# Mutating a nanobody against Cas2

The target is the CRISPR-associated endoribonuclease Cas2 from Clostridiaceae.

Target sequence: MIKGIVAYDITNNRYRNRLSKILENYAQRVQYSLFEFELPQDVHNKMLQDIEKLYRSYITYAYNAGNVDELTKSIRIYYMCEGCINKRLIYDYGKGDKKDKFII

Starting nanobody, numbered sequentially rather than by an antibody scheme: QVQLQESGGGLVQPGGSLRLSCTASESILNMIAIGWYRQISGKERELVARIIIELDTIDYSDSVKGRFTITRDNTKNTVYLQMNSLKRGDTAVYYCNALYVRGFTPSEIWGQGTQVTVSS

Predicted complex (target, then binder):
Amino acid sequence: MIKGIVAYDITNNRYRNRLSKILENYAQRVQYSLFEFELPQDVHNKMLQDIEKLYRSYITYAYNAGNVDELTKSIRIYYMCEGCINKRLIYDYGKGDKKDKFII
Amino acid sequence: QVQLQESGGGLVQPGGSLRLSCTASESILNMIAIGWYRQISGKERELVARIIIELDTIDYSDSVKGRFTITRDNTKNTVYLQMNSLKRGDTAVYYCNALYVRGFTPSEIWGQGTQVTVSS
Repeated sequence: MIKGIVAYDITNNRYRNRLSKILENYAQRVQYSLFEFELPQDVHNKMLQDIEKLYRSYITYAYNAGNVDELTKSIRIYYMCEGCINKRLIYDYGKGDKKDKFII
Repeated sequence: QVQLQESGGGLVQPGGSLRLSCTASESILNMIAIGWYRQISGKERELVARIIIELDTIDYSDSVKGRFTITRDNTKNTVYLQMNSLKRGDTAVYYCNALYVRGFTPSEIWGQGTQVTVSS
């Protein structure tokens, strides 16, 4: 299992929403622009392909429009070992480091 | 790292023609954009011509429209700038430029430049 997080600072609403929808197929949203994933190698590779395709489309759009600010926006993926994940600190109403849904 | 290799510059008389080549170390189909800029002595670099790969569109500066043509050969990872009806004002260092995505960050690469001199 490959474990990590995806963080992004995409400011364009259309592309940010498209990225979010892609990530919901692969990962758990834990903050507005932060997702956690735990995936088999092949599913992880598919997620990367989908993200890269969207990011290329975003940069092409921004470059063609001459929007220099959007060209500086990025997507970051950080990988975590199992021991490092077990040391997470989570401050919320949930059960700390478990992937539970928020109870209404 | 993508590398760009330019060739084809030189000395030419007004009204003459030159063809510049830029060969990339990787497939140009993977780039966002590739094209040519020039730097006239004492001025900033300016766009001459570019191809936006995914959109398959071409932009020319107004000063070269109708005289210069950018083309590509995807099998050779090469773009060409055909420069016709050259004027003394076209004298500059011509740079190949590419924008590509590395990881999830855009990266811009420049060639070393090739001198084009239009003089009688």

All structures here, and all verdicts on whether a mutation strengthens, weakens or preserves binding, are computed rather than measured.

## L55->V/F104->W

With the starting nanobody as the template, L55->V/F104->W is expected to hurt badly. In the template, L55 in CDR2 rests against target T60 and N64. F104 in CDR3 nestles between the target's helical I51, E52 and Y55 and its strand residues I75 and I77, and makes a backbone hydrogen bond to Y55.

The variant has no reliable bound pose. Tryptophan may be too bulky for that site, or valine too short to reach the helix, but the two effects cannot be separated.

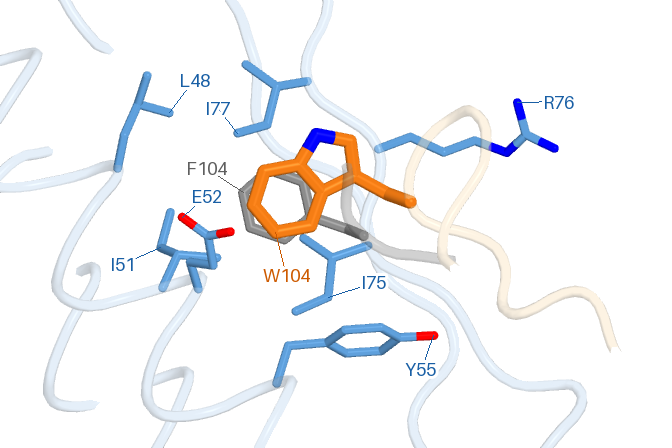
Binder F104->W beside target I51, E52, Y55, I75 and I77, with the old side chain in gray, the new one in orange and target residues in blue. In every panel, a dashed line is a polar contact in that particular model; only those that persist from model to model count as bonds in the text.

## L29->F/F104->S

Combining L29->F with F104->S is also expected to hurt a great deal. Binder L29 in CDR1 only grazes target R56, whereas F104 sits in a largely hydrophobic patch, and no convincing complex emerges once both are replaced. Suspicion falls on the small, polar serine, although this pair alone cannot clear the CDR1 mutation.

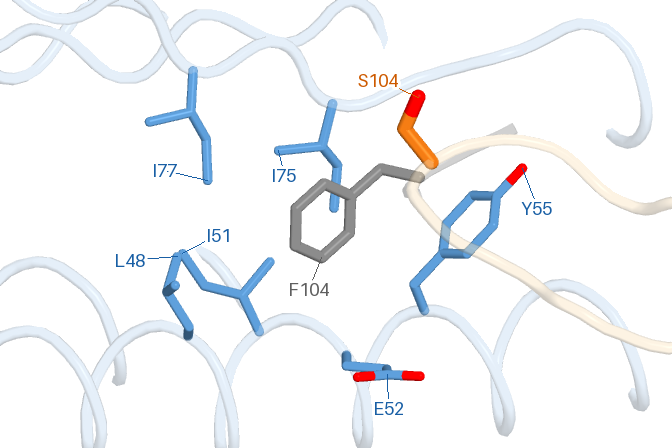
Binder F104->S among target L48, I51, E52, Y55, I75 and I77.

## F104->S

On its own, F104->S is expected to hurt severely. The template's ring lies against target I51, Y55, I75 and I77, and with serine in its place the nanobody cannot be positioned with any certainty. This mutation is therefore enough to do the damage without L29->F, probably because serine offers those side chains almost no nonpolar surface.

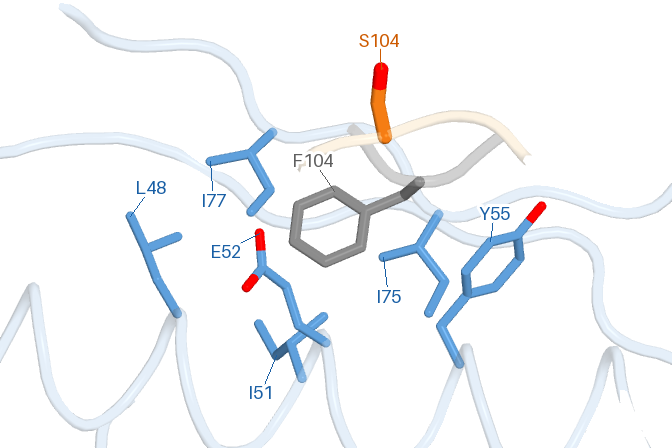
The single binder mutation F104->S, with target I51, Y55, I75 and I77.

## F104->Y/T105->I

The CDR3 pair F104->Y/T105->I is expected to hurt, though less drastically. Binder T105 originally just brushes target Y55, and the variant's pose is too uncertain to read new contacts from. Tyrosine keeps the ring at binder position 104 but adds a hydroxyl, which may be costly to bury among the target's isoleucines. The new isoleucine next door could share the blame.

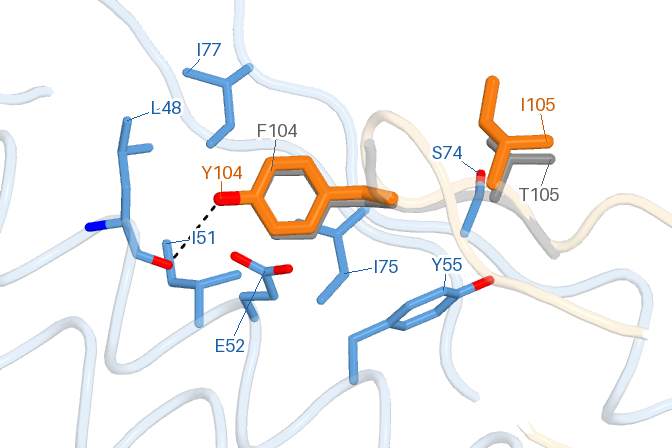
Binder F104->Y/T105->I near target I51, E52, Y55, S74, I75 and I77.

## I52->V/E54->T

In CDR2, I52->V/E54->T is expected to make little difference, so the template stays. Binder I52 leans on target Y63 and N64, while the shorter valine only skims them and T60. Binder position 54 goes the other way: glutamate hardly reaches target R56, S57 and T60, but threonine sits against T60 and hydrogen-bonds to it. A loss at one position may be offsetting a gain at the other.

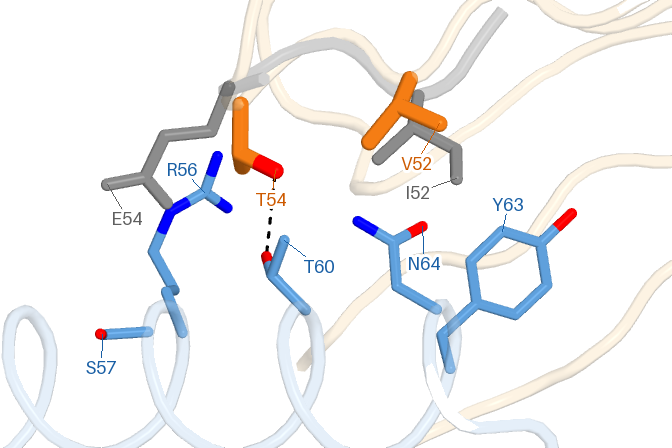
Binder I52->V/E54->T facing target R56, S57, T60, Y63 and N64.

## F104->V

F104->V is expected to hurt this template badly. Phenylalanine bridges the target's helix at I51 and Y55 and its strand at I75 and I77, and the valine variant yields no dependable pose. Hydrophobicity alone is apparently not enough in this background. Valine may be too short to secure an interface that relies heavily on this site.

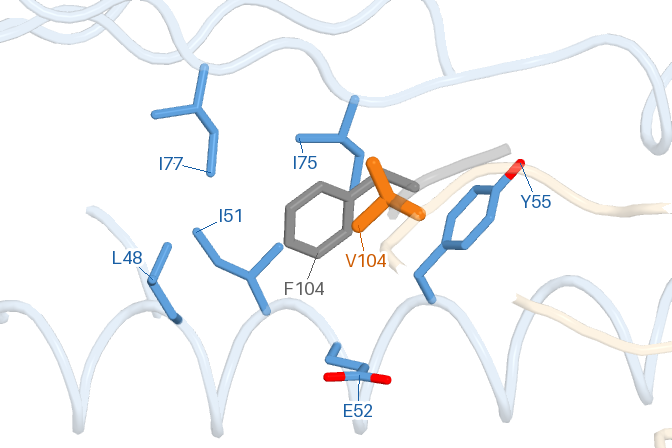
Binder F104->V with target L48, I51, E52, Y55, I75 and I77.

## I32->W

Enlarging a CDR1 residue with I32->W is expected to hurt greatly. Binder I32 fits against R56, I59 and T60 on the target's helix, and with tryptophan no bound arrangement stands out. A plausible reading is that the isoleucine already fills the available space, so a rigid indole would hold the surrounding loops away from the helix.

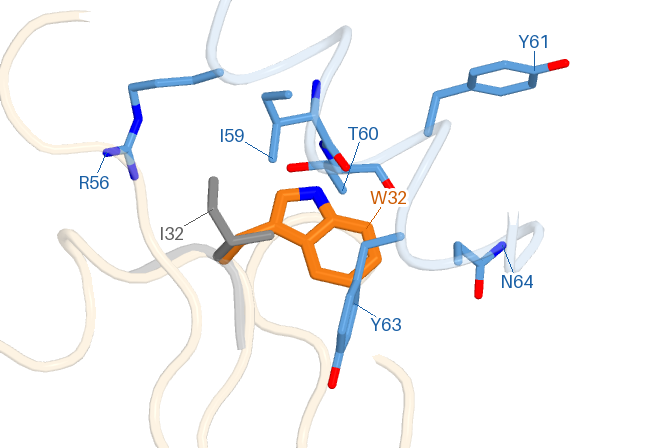
Binder I32->W laid onto the template's pose, near target R56, I59, T60 and Y63.

## I52->Y

The CDR2 mutation I52->Y is likewise expected to hurt a lot. Isoleucine provides a compact nonpolar surface for target Y63 and N64, whereas the tyrosine variant has no trustworthy placement. Its ring, its hydroxyl or its overall length could be responsible, and this variant does not distinguish among them.

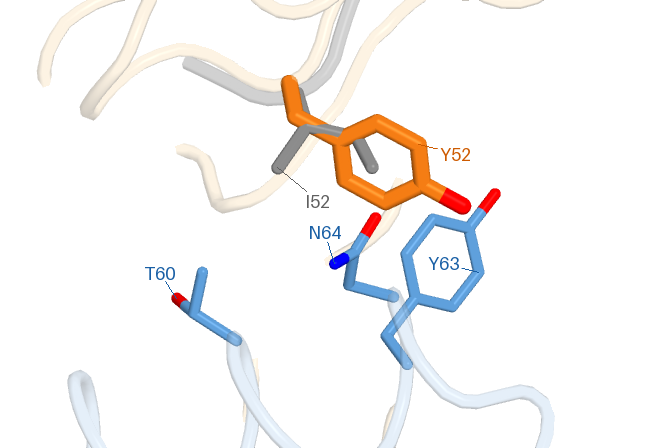
Binder I52->Y superimposed on the template's pose, with target T60, Y63 and N64.

## V101->L

V101->L is expected to neither help nor hurt, and is not kept. Valine at this CDR3 position contacts target Y55, and the longer leucine extends to R56 and I59 as well. There seems to be room for either aliphatic side chain, but touching more of the target does not automatically improve predicted binding.

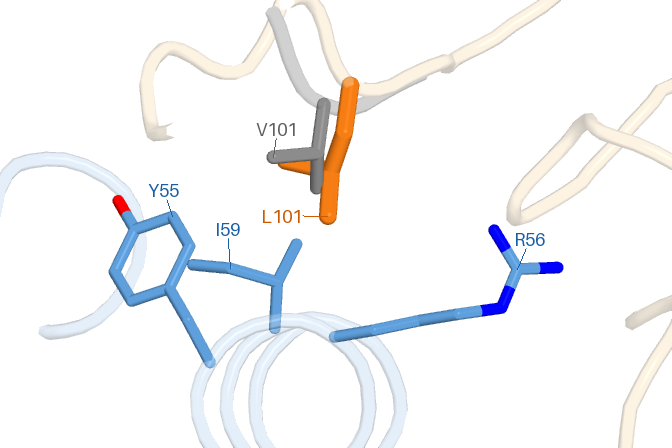
Binder V101->L against target Y55, R56 and I59.

## N30->R/P106->V

No real change is expected from N30->R/P106->V, which is also left behind. Binder position 30 in CDR1 keeps its backbone hydrogen bond to target R56, as makes sense for an interaction through the main chain. In CDR3, valine covers target Y55 and I59 much as proline does. Binder E54 picks up a hydrogen bond to target T60, without evident benefit.

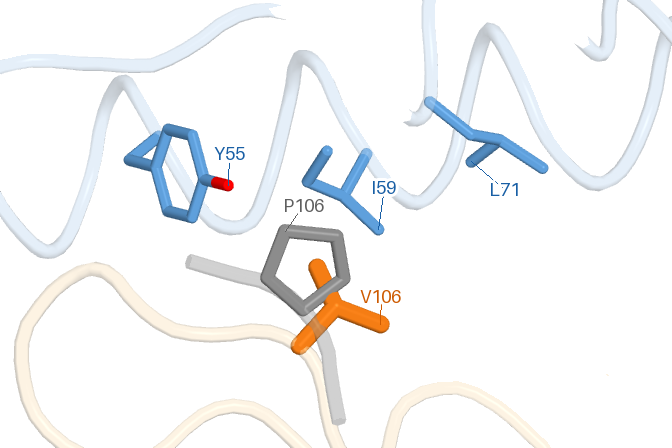
Binder P106->V next to target Y55, I59 and L71.

## R50->F/E54->Y

Putting aromatics into CDR2 with R50->F/E54->Y is expected to hurt severely. In the template, R50 both lies against target Y63 and hydrogen-bonds to it, while E54 is only loosely associated with target R56, S57 and T60. The variant gives no credible complex. Phenylalanine cannot supply arginine's hydrogen bond, and tyrosine may crowd the helix, so either mutation could be at fault.

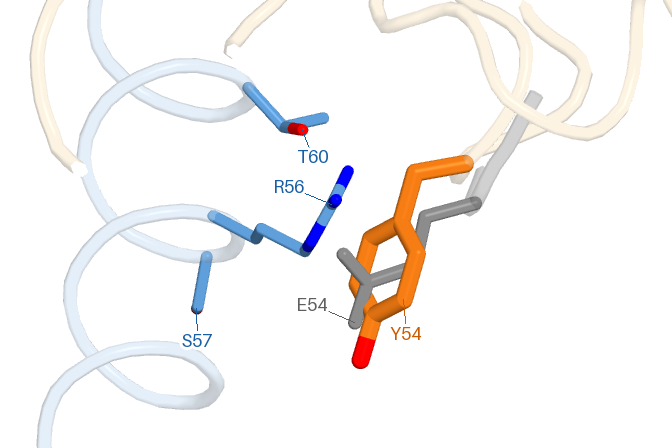
Binder E54->Y alongside target R56, S57 and T60.

## I32->V/F104->L

I32->V/F104->L is expected to help, and this variant becomes the template. In CDR1, valine keeps target I59 and T60 and trades R56 for Y63. In CDR3, leucine still reaches target I51, Y55, I75 and I77, though here it lacks phenylalanine's contact with E52 and the backbone hydrogen bond to Y55. Elsewhere, binder E54 now meets target S57 and hydrogen-bonds to it, while binder I52 slips off target N64.

The hydrophobic patch evidently does not require an aromatic ring, perhaps because leucine is long enough to span helix and strand. Which mutation produces the gain is unresolved.

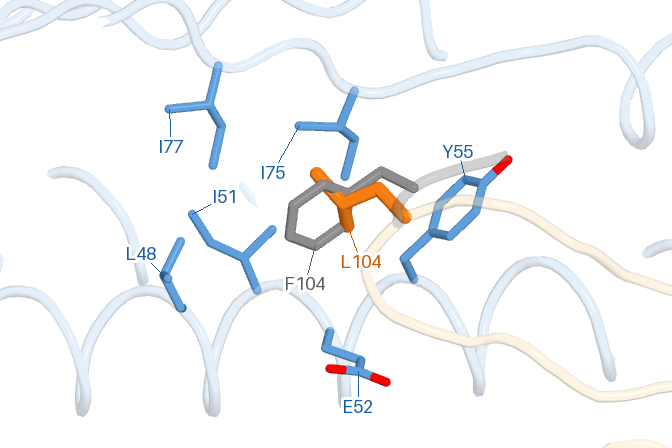
Binder F104->L amid target L48, I51, E52, Y55, I75 and I77.

## L99->A/R102->H

On the new template, the CDR3 pair L99->A/R102->H is expected to hurt. Alanine still touches target Y63, with a much smaller side chain, and histidine gives up arginine's faint contact with target E52. Binder L104 gains contact with that glutamate, but binder V101 loses target R56 and binder P106 loses target I59. The loop may sit less snugly along the helix, and removing a positive charge near a glutamate might contribute.

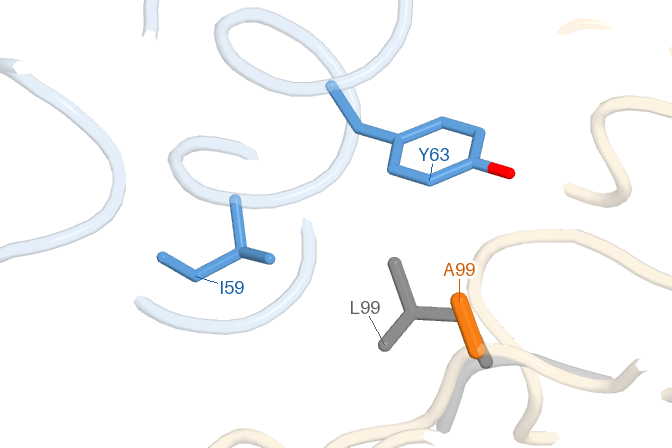
Binder L99->A with target I59 and Y63.

## I52->T

I52->T is expected to hurt badly. The template's I52 rests on the ring of target Y63, and the threonine variant finds no well-defined pose. Both side chains are beta-branched, but threonine is smaller and carries a hydroxyl. Together with I52->Y, this suggests that a polar group is unwelcome at this CDR2 position.

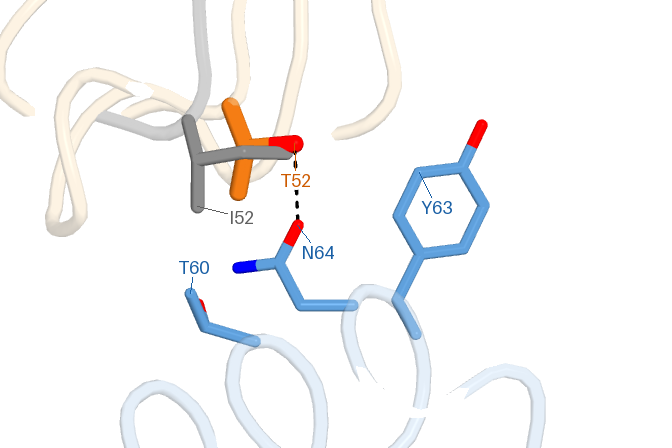
Binder I52->T opposite target T60, Y63 and N64.

## T57->K

Further along CDR2, T57->K is expected to help and is carried forward. Threonine scarcely reaches target N64, whereas lysine forms a hydrogen bond with it. Binder I52 also regains its contact with that asparagine. Lysine's long, flexible chain probably delivers a donor to the target across a gap that threonine cannot span.

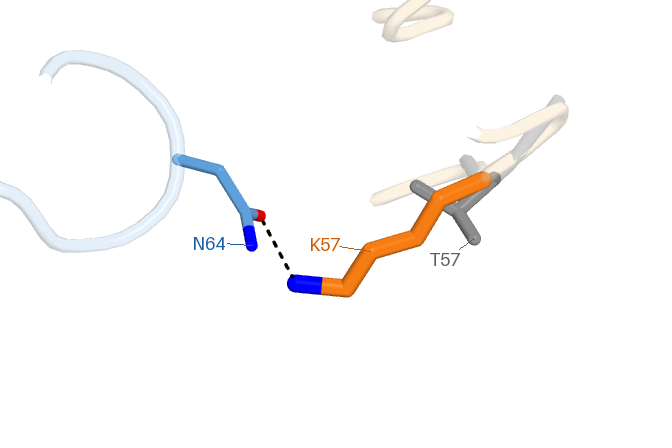
Binder T57->K and target N64.

## L104->V

L104->V is expected to leave binding about the same, so the template keeps leucine. In this template L104 contacts target I51, E52, Y55, I75 and I77. Valine retains only I75, and binder P106 also loses target I59.

The thinner contacts do not explain the neutral result, which contrasts with the heavy cost of valine in the starting nanobody. Perhaps the mutations since adopted in CDR1 and CDR2 make the interface less dependent on this site.

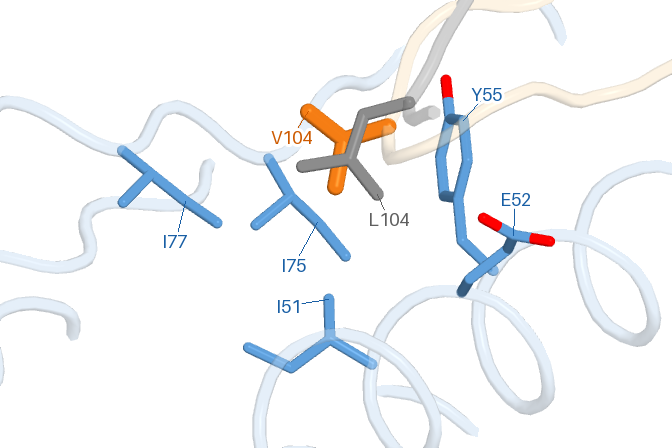
Binder L104->V beside target I51, E52, Y55, I75 and I77.

## P106->A

The CDR3 mutation P106->A is expected to help, and it joins the template. Alanine preserves proline's contacts with target Y55 and I59 and adds a backbone hydrogen bond to Y55. Binder E54 settles against target R56 and T60, forming a salt bridge with R56. In exchange, binder V32 loses target I59 and Y63, and binder R50 loses its hydrogen bond to Y63.

Replacing proline frees a backbone NH and relaxes the loop, which may allow the new bond. Valine also has that NH, yet showed no such bond or gain when paired with N30->R, so alanine's small size or the changed background may matter too.

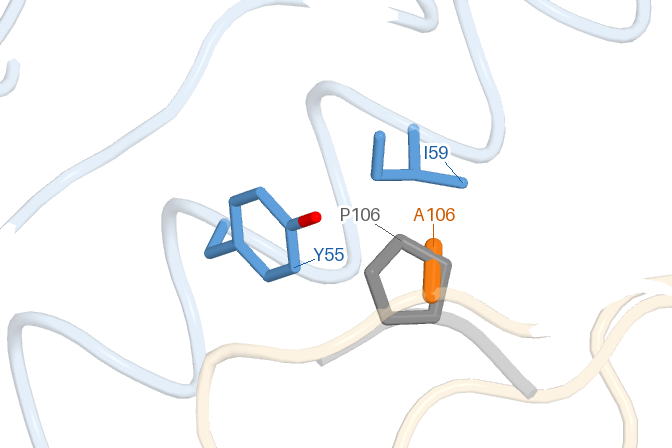
Binder P106->A against target Y55 and I59.

## Y100->D/E108->M

Together, Y100->D/E108->M are expected to help, and both enter the template. Neither original CDR3 residue holds a steady contact with the target. Aspartate makes none either, and methionine only brushes target Y63.

The clearer changes are elsewhere: binder framework residue Y37 gains a hydrogen bond to target Y63, and binder R50 now bonds to the backbone of target Y63 and N64. Direct contacts at the mutated positions explain little. An indirect shift in how the nanobody sits is plausible, but cannot be assigned to either mutation.

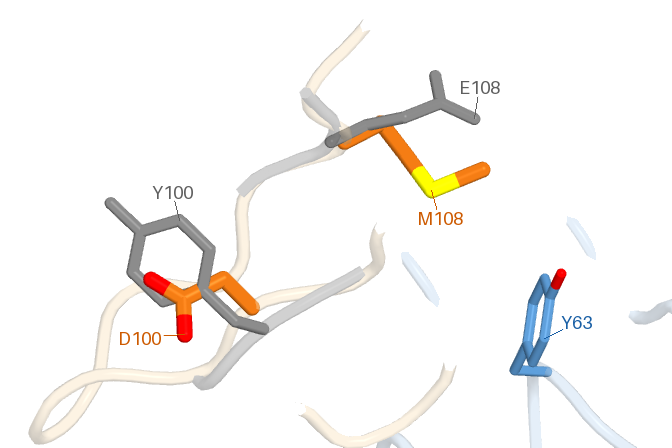
Binder Y100->D/E108->M, shown with target Y63.

## I52->F

I52->F is expected to be roughly neutral, and isoleucine stays. Phenylalanine contacts target Y63 and N64 just as isoleucine does, while binder E54 eases off target R56 and T60 and binder L55 loses target N64. A ring can therefore fit here. That points to the hydroxyl as the trouble with I52->Y, though the different templates weaken the comparison.

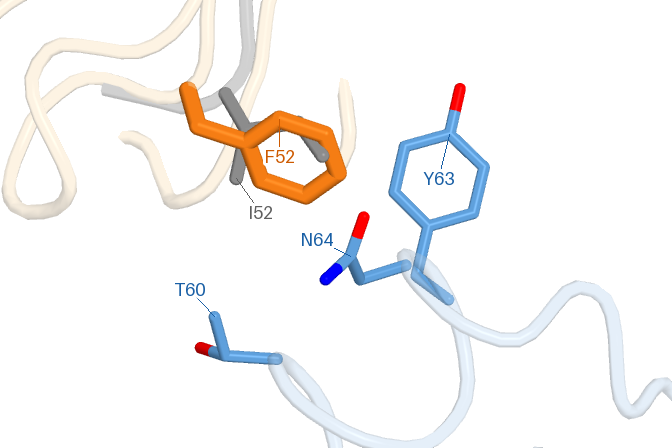
Binder I52->F near target T60, Y63 and N64.

## The resulting design and what Cas2 favors

The best design carries I32->V/T57->K/Y100->D/F104->L/P106->A/E108->M. It is predicted to bind far better than the starting nanobody, with a confidently modelled interface.

Final sequence: QVQLQESGGGLVQPGGSLRLSCTASESILNMVAIGWYRQISGKERELVARIIIELDKIDYSDSVKGRFTITRDNTKNTVYLQMNSLKRGDTAVYYCNALDVRGLTASMIWGQGTQVTVSS

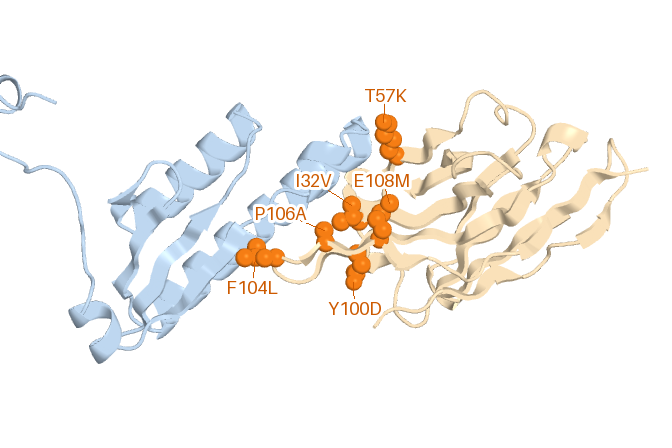
The whole final complex, with Cas2 in pale blue, the nanobody in pale orange and side chains that differ from the start as orange spheres.

The predictions favor a binder that follows the target's helical surface from I51 to N64 and reaches across to I75 and I77. Binder position 104 makes that bridge and suits a nonpolar side chain with some reach, such as leucine. Binder L99, V101 and A106 extend the nonpolar cover over target Y55, I59 and Y63. Backbone hydrogen bonds tie binder A106 to target Y55, and binder N30 and V101 to target R56.

Around target T60, Y63 and N64, the favored arrangement has a compact aliphatic residue at binder position 32 and a hydrophobic one at 52, supported by binder A33 and L55. Polar side chains complete the interface: binder Y37 and R50 hydrogen-bond around target Y63, binder K57 reaches target N64, and binder E54 pairs with target R56.

On the binder, the predictions argue against serine at 104, tryptophan at 32, and threonine or tyrosine at 52. Tryptophan or tyrosine at 104, aromatics at 50 and 54, and alanine at 99 are suspect, though each appears only in a paired mutation. Valine at 104 is tolerated only in an improved template, so a side chain that spans helix and strand is the safer choice there.